The binder covers a mostly helical surface of a DUF1987 domain-containing protein from a Bacteroidota bacterium, where nonpolar side chains lie among lysines and glutamates. It is a 93-residue minibinder that meets this surface with helix 1, helix 2 and the loop between them.

Target sequence: MEKAIYFDATEDTPKVVLDKEKMKFEISGRSLPEDAEKFYETALNWMRNYANEPSSFTDFNINLEYFNSGSVKQVLKILITLEKVVKNGGKVSITWFYNQDDELMEIKGQEIKSILKIPFHLKIIE

Starting binder: QKEFSELSPEEQREAIEERRREALADILKDYFENGGDFSFSFVIEAFQELVEKLNNDPNADLEEAKEEFEEFLELSEEEQEEYFQRKEERERQ

Folding the sequences together gives this model.
Amino acid sequence: MEKAIYFDATEDTPKVVLDKEKMKFEISGRSLPEDAEKFYETALNWMRNYANEPSSFTDFNINLEYFNSGSVKQVLKILITLEKVVKNGGKVSITWFYNQDDELMEIKGQEIKSILKIPFHLKIIE
Amino acid sequence: QKEFSELSPEEQREAIEERRREALADILKDYFENGGDFSFSFVIEAFQELVEKLNNDPNADLEEAKEEFEEFLELSEEEQEEYFQRKEERERQ
């Protein structure tokens, strides 16, 4: 049984919520960690284990105002674990939020959507 | 939705393009999962260019594109950068 993750947001690192029992999956805020691999390591390992025995529905929300290149790679790795969730019988939805005037965040969402085989919804804030 | 044979010709084309994109995407995801260390932007650019080539060039072959992508992913970051520099030079000529 995996314990839920609740990382509070800081000025430079996002809020991370991964909770199977409450069915909450969220990464939100600003992602500018100096070492993105180290910051996301716990979340990535949690998701890899979760994917082995997933809930029937996983609704994953990404609401990042900014992220650096290292964070993009780690977030993508986390989202790829959701394809294993589908393989193991869970239904999945990803919602990627972006502000209407944030062309770069929209482009990154489209790039990630193009790689994944799962329902991926780009949703404008405002 | 409809079976493949019941799709319009344009819908059938889109389905084929989706399958080709997914084949290349599978290679990329396996590479990410196996811990490749690389420039994210060069790898994504190569992926998108190969997808575009498959969709727009009637002579493009999926198996050749997969092989080309796998070879690109084996390059170091410096070699990947040189690949794009050489490509730009050829396109100017």

All structures here are computer models, and the effects on binding are predicted from them, not measured. Edits always refer to the binder.

The first variant is Q48M, in helix 2, where the glutamine only grazes target E111. Relative to the starting design, predicted binding deteriorates. The model finds no reliable placement for the binder, which so marginal a contact does not explain.

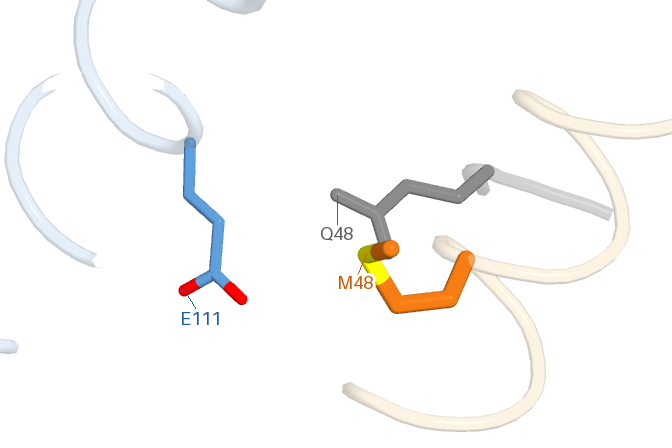
Q48M near target E111, with the old side chain in gray, the new one in orange and target residues in blue. These views use one predicted model apiece and draw its polar contacts as dashes; a bond that most other predictions lack is treated as absent in the text.

Next is I44F, also in helix 2, where the isoleucine rests against target E111 and I115. Binding rises sharply, per the model, and the edit is kept. F44 touches the same residues, while binder F40 now reaches I115 and binder F38 leaves target K73. The larger ring probably fills the space beside I115 more completely.

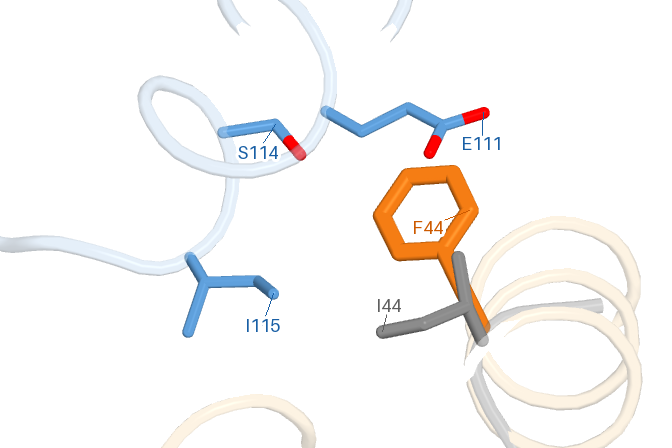
I44F with target E111, S114 and I115.

F44K replaces that ring, which sits on E111 and I115, with lysine. This greatly loosens the predicted grip, and no dependable pose emerges. Lysine could in principle pair with E111, but a charge against nonpolar I115 is likely costly.

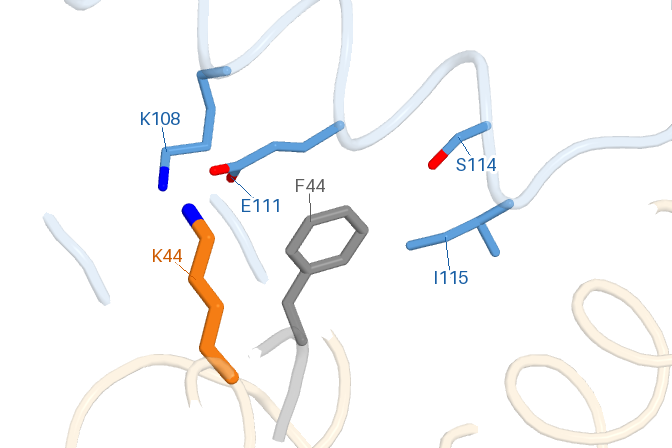
F44K with target K108, E111, S114 and I115.

E22Y changes a helix 1 glutamate lying against target K117. Predicted affinity increases greatly, so the best design so far becomes I44F+E22Y. The tyrosine also lies on K117, its ring plausibly covering the lysine's hydrocarbon stem. Elsewhere, binder S41 gains a hydrogen bond to target K108, and binder D37 trades its salt bridge with K73 for a backbone hydrogen bond.

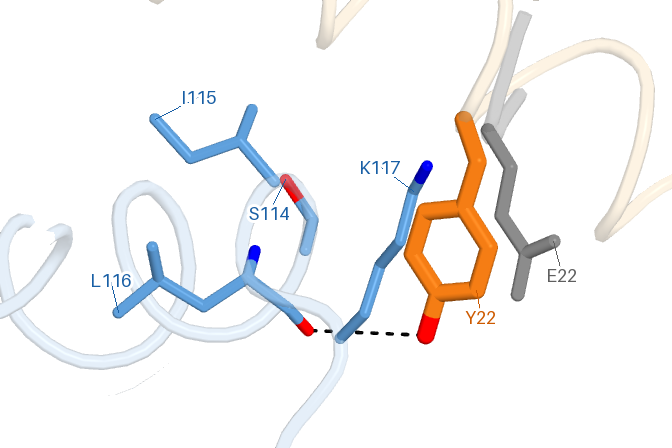
E22Y with target S114 through K117.

I27V shortens a helix 1 residue with no consistent target contact. The computed change in binding is a decrease. Valine makes no steady contact either, but binder E33 leaves target I80, the D37 and S41 hydrogen bonds go, D37 regains its salt bridge and binder F32 meets target K77. Altered packing within the binder may be shifting the interface.

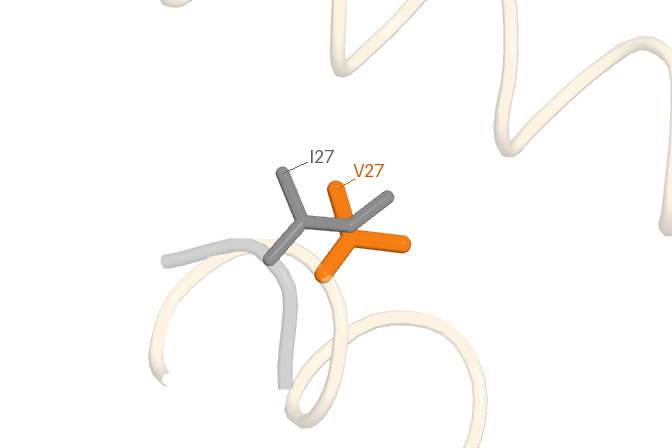
I27V, with no target residue close enough to draw.

F44Y adds a hydroxyl to the ring on E111 and I115. The model expects greatly diminished binding. Tyrosine keeps those contacts and even hydrogen bonds to target S114, so the contacts alone don't explain the loss. Perhaps the hydroxyl crowds the site or is costly to strip of water.

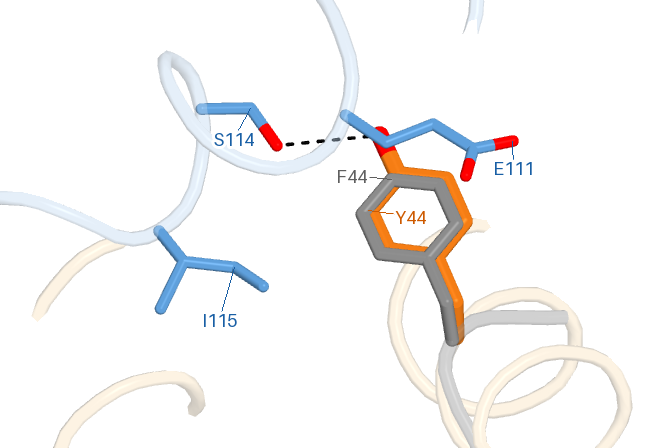
F44Y with target E111, S114 and I115.

Y22S takes away the ring lying on K117. Against the best design so far, predicted binding deteriorates badly. Serine hydrogen bonds to K117, but binder K29 loses its bond to the I115 backbone and S41 its bond to K108. A small polar contact seems a poor substitute for broad packing here.

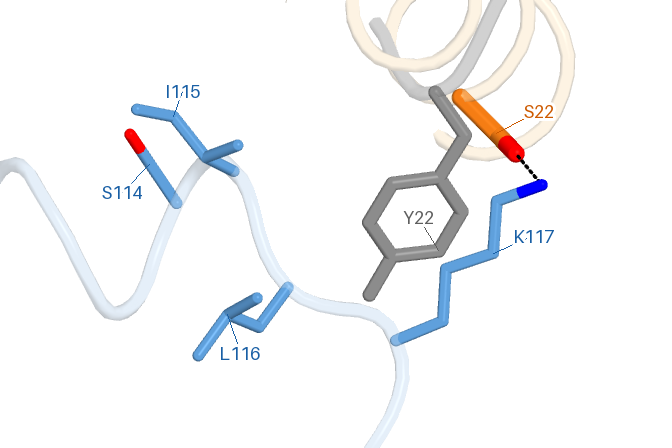
Y22S with target S114 through K117.

S39E sits in the binder's loop, where serine brushes target S69 and K73. Modelled binding drops. The glutamate only skims S69 and forms no salt bridge with K73, while the E33 contact with I80 and the D37 and S41 hydrogen bonds disappear. The longer side chain may unsettle the loop.

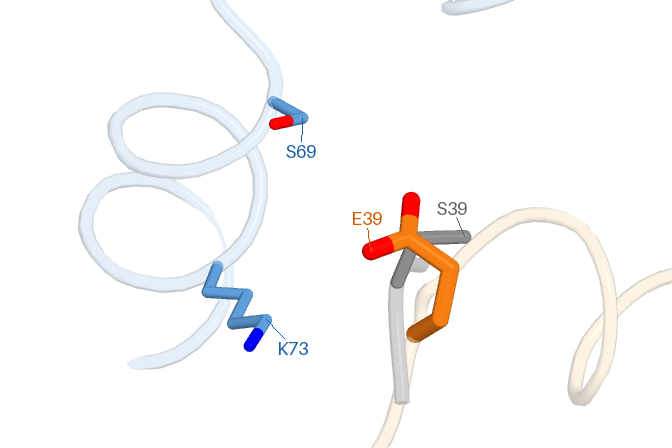
S39E with target S69 and K73.

F42L alters a helix 2 residue that makes no lasting contact with the target. The predicted grip loosens. Leucine stays off the interface too, yet the D37 and S41 hydrogen bonds give way to the D37 salt bridge and an F32 contact with K77. As with I27V, the smaller residue may support the binding face less well.

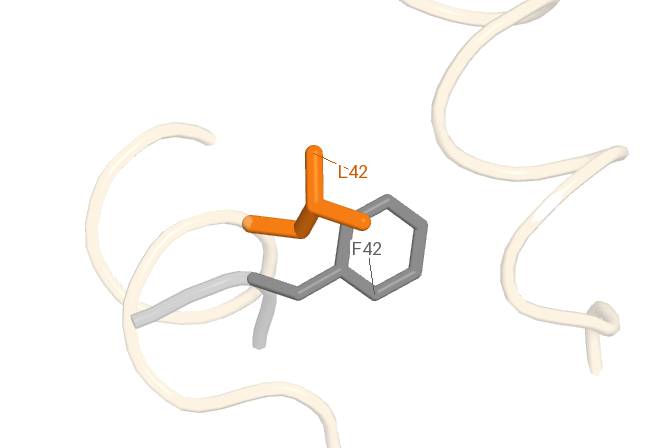
F42L, with no target residue within drawing range.

F40S+F44M changes both helix 2 rings on the interface: F40 touches target V72, L76, K108, E111 and I115, and F44 shares E111 and I115. Predicted affinity falls steeply, with no trustworthy pose. Losing so much nonpolar surface is the likely cause, though the blame can't be divided between the edits.

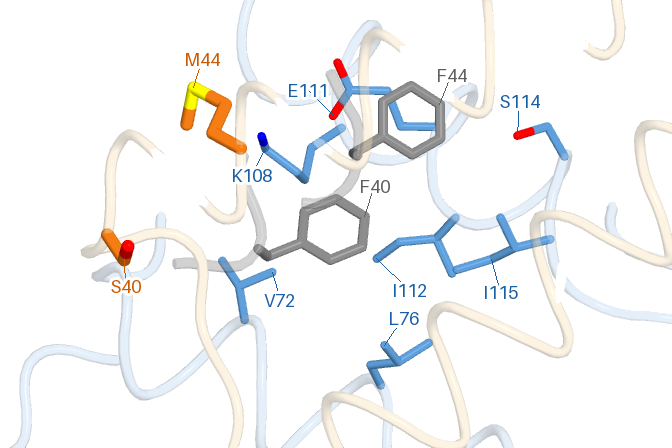
F40S+F44M with target V72, L76, E111, I115 and their neighbors.

D26Q+F40E removes the helix 1 salt bridge to K117 and puts an acid in place of F40, which spans V72 to I115. The computed result is a large decrease in binding, and the model cannot settle on a pose. A carboxylate among nonpolar residues and near E111 looks unfavorable, but D26Q may contribute.

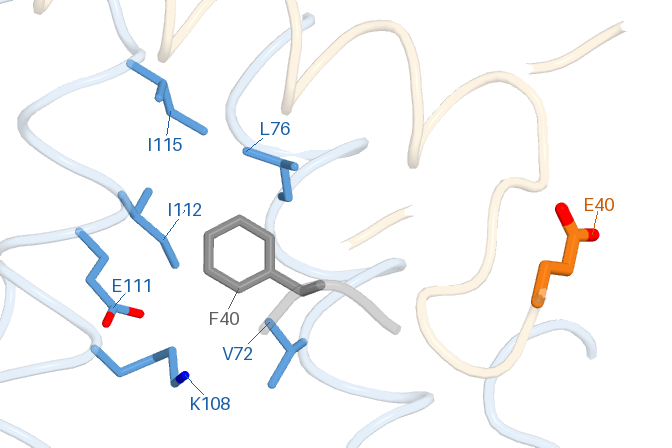
F40E with target V72, L76, K108, E111, I112 and I115.

E33M+F38N changes a helix 1 glutamate touching I80 and a loop phenylalanine with a backbone hydrogen bond to K73. The model expects improved binding, and both edits join the best design so far. M33 lies across K77 and I80, while N38 hardly reaches K73. D37 regains its salt bridge and S41 loses its bond to K108. Methionine plausibly suits I80 better than an acid does, but neither edit is tested alone.

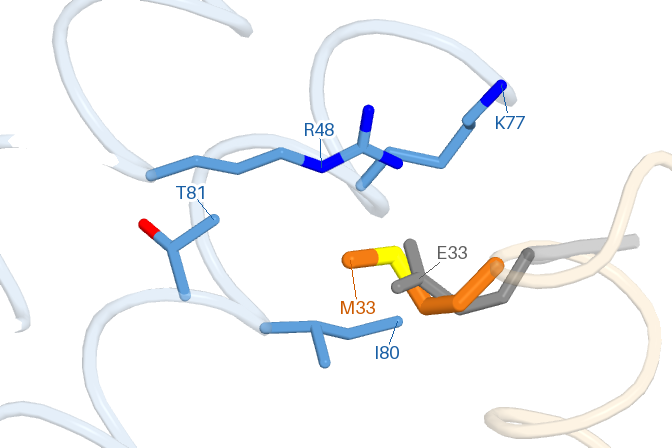
E33M with target R48, K77, I80 and T81.

F40Y adds a hydroxyl to the ring now touching V72, L76, E111 and I115. Predicted binding stays about the same, and F40 is retained. Tyrosine keeps V72 and L76, trades I115 for K108 and hydrogen bonds to E111, while N38 gains a backbone bond to K73. The polar gains may simply offset the lost packing.

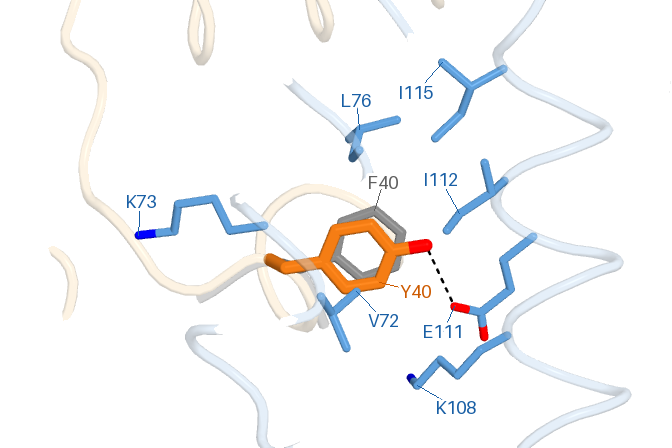
F40Y with target V72, L76, K108, E111, I115 and their neighbors.

Y22N+F32M replaces two helix 1 rings, Y22 on K117 and F32 on K73 and L76. Binding drops, per the model. N22 still touches K117, but M32 keeps only K73. D37 loses its salt bridge as N38 gains a backbone bond to K73. Reduced coverage of either K117 or L76 could be responsible.

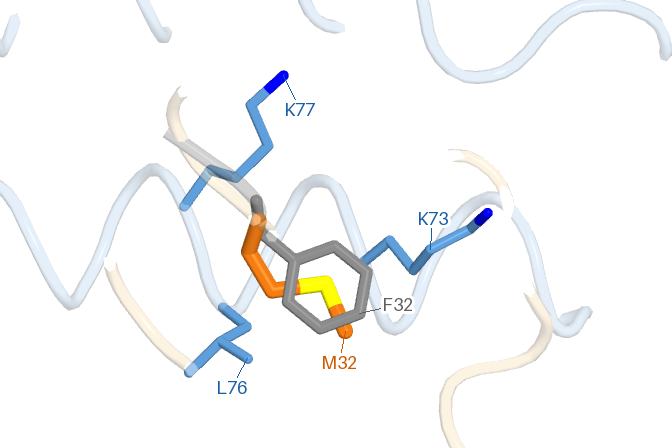
F32M with target K73, L76 and K77.

R21K swaps a helix 1 arginine that hydrogen bonds to the S114 backbone. The predicted grip is essentially unchanged, so R21 stays. Lysine makes the same bond, suggesting that either donor serves. The D26 salt bridge to K117 disappears at no evident net cost.

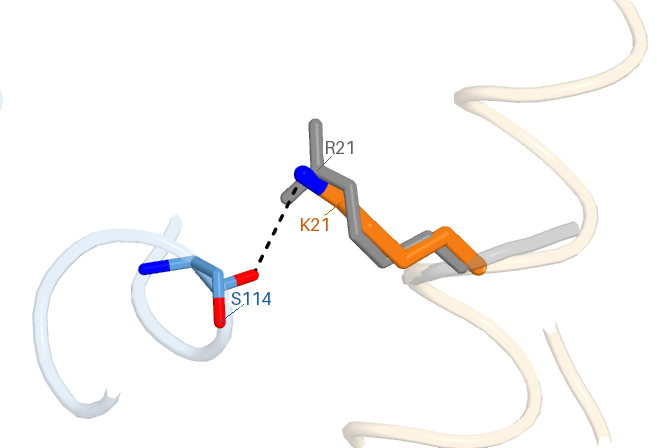
R21K with target S114.

K29A+F40P alters a well-connected residue in each helix. K29 lies on I80, E83 and I115, forms a salt bridge with E83 and hydrogen bonds to the I115 backbone, while F40 covers V72, L76, E111 and I115. Predicted affinity decreases greatly. The binder adopts a different pose, with A29 against V72 and K73 and P40 making no steady contact. Both edits shed bulk, and proline may also distort helix 2.

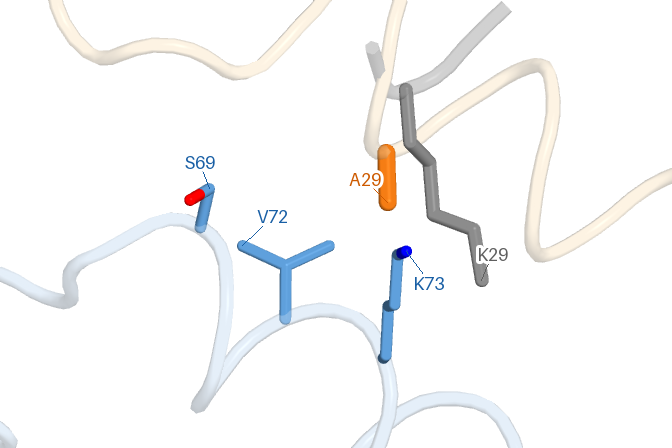
K29A with target S69, V72 and K73.

L28R replaces a helix 1 leucine resting on I115. Computed binding takes a large fall, and no convincing pose is found. As with F44K, a long charged side chain probably fits poorly against I115.

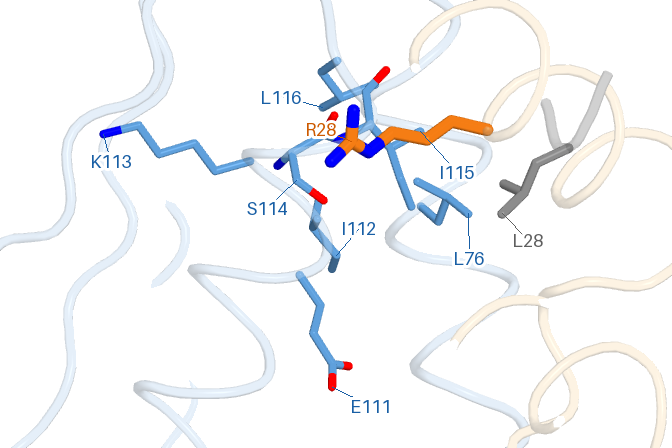
L28R with target L76 and E111 through L116.

K29L replaces the lysine that bonds to E83 and the I115 backbone but sits close to the like charge of K117. The model expects diminished binding. Leucine nestles against target L76, I80, I115 and L116, and binder F47 reaches I115. That packing and the relief of repulsion apparently don't make up for the lost salt bridge and hydrogen bond.

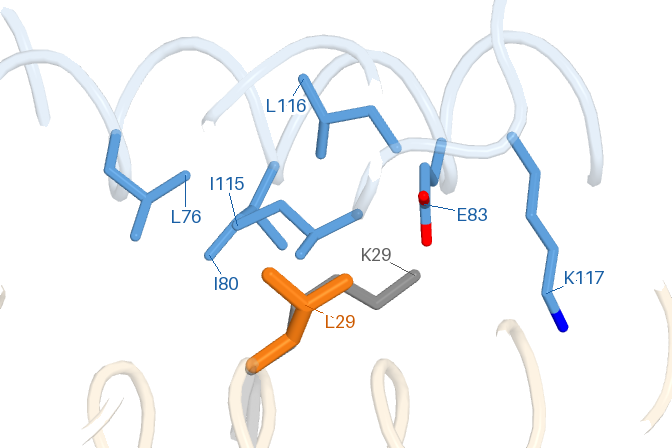
K29L with target L76, I80, E83, I115, L116 and K117.

The best design overall is E22Y+E33M+F38N+I44F, with a confidently modelled interface and far better predicted binding than the start.

Final binder: QKEFSELSPEEQREAIEERRRYALADILKDYFMNGGDNSFSFVFEAFQELVEKLNNDPNADLEEAKEEFEEFLELSEEEQEEYFQRKEERERQ

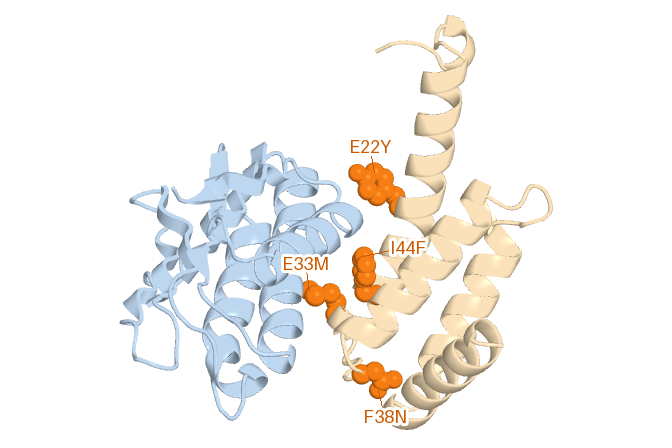
The final complex, with the target in pale blue, the binder in pale orange and the changed side chains as orange spheres.

For this target, the predictions favor nonpolar cover over I115, L76 and V72, supplied by binder A25, L28, F32, F40 and F44. Position 44 does best with phenylalanine, while position 40 accepts phenylalanine or tyrosine. Around that center, they favor tyrosine at 22 against K117, lysine at 29 to reach E83 and the I115 backbone, and arginine or lysine at 21 for the S114 backbone. Methionine at 33, over K77 and I80, is favored together with asparagine at 38.

The predictions argue against positive charges at 28 or 44, a hydroxyl at 44, shrinking residue 22, and the edits tried at 39 and 48. Every variant that loses the ring at 40 fares far worse, though each carries a second edit. Trimming I27 or F42 is also disfavored, even though neither steadily touches the target.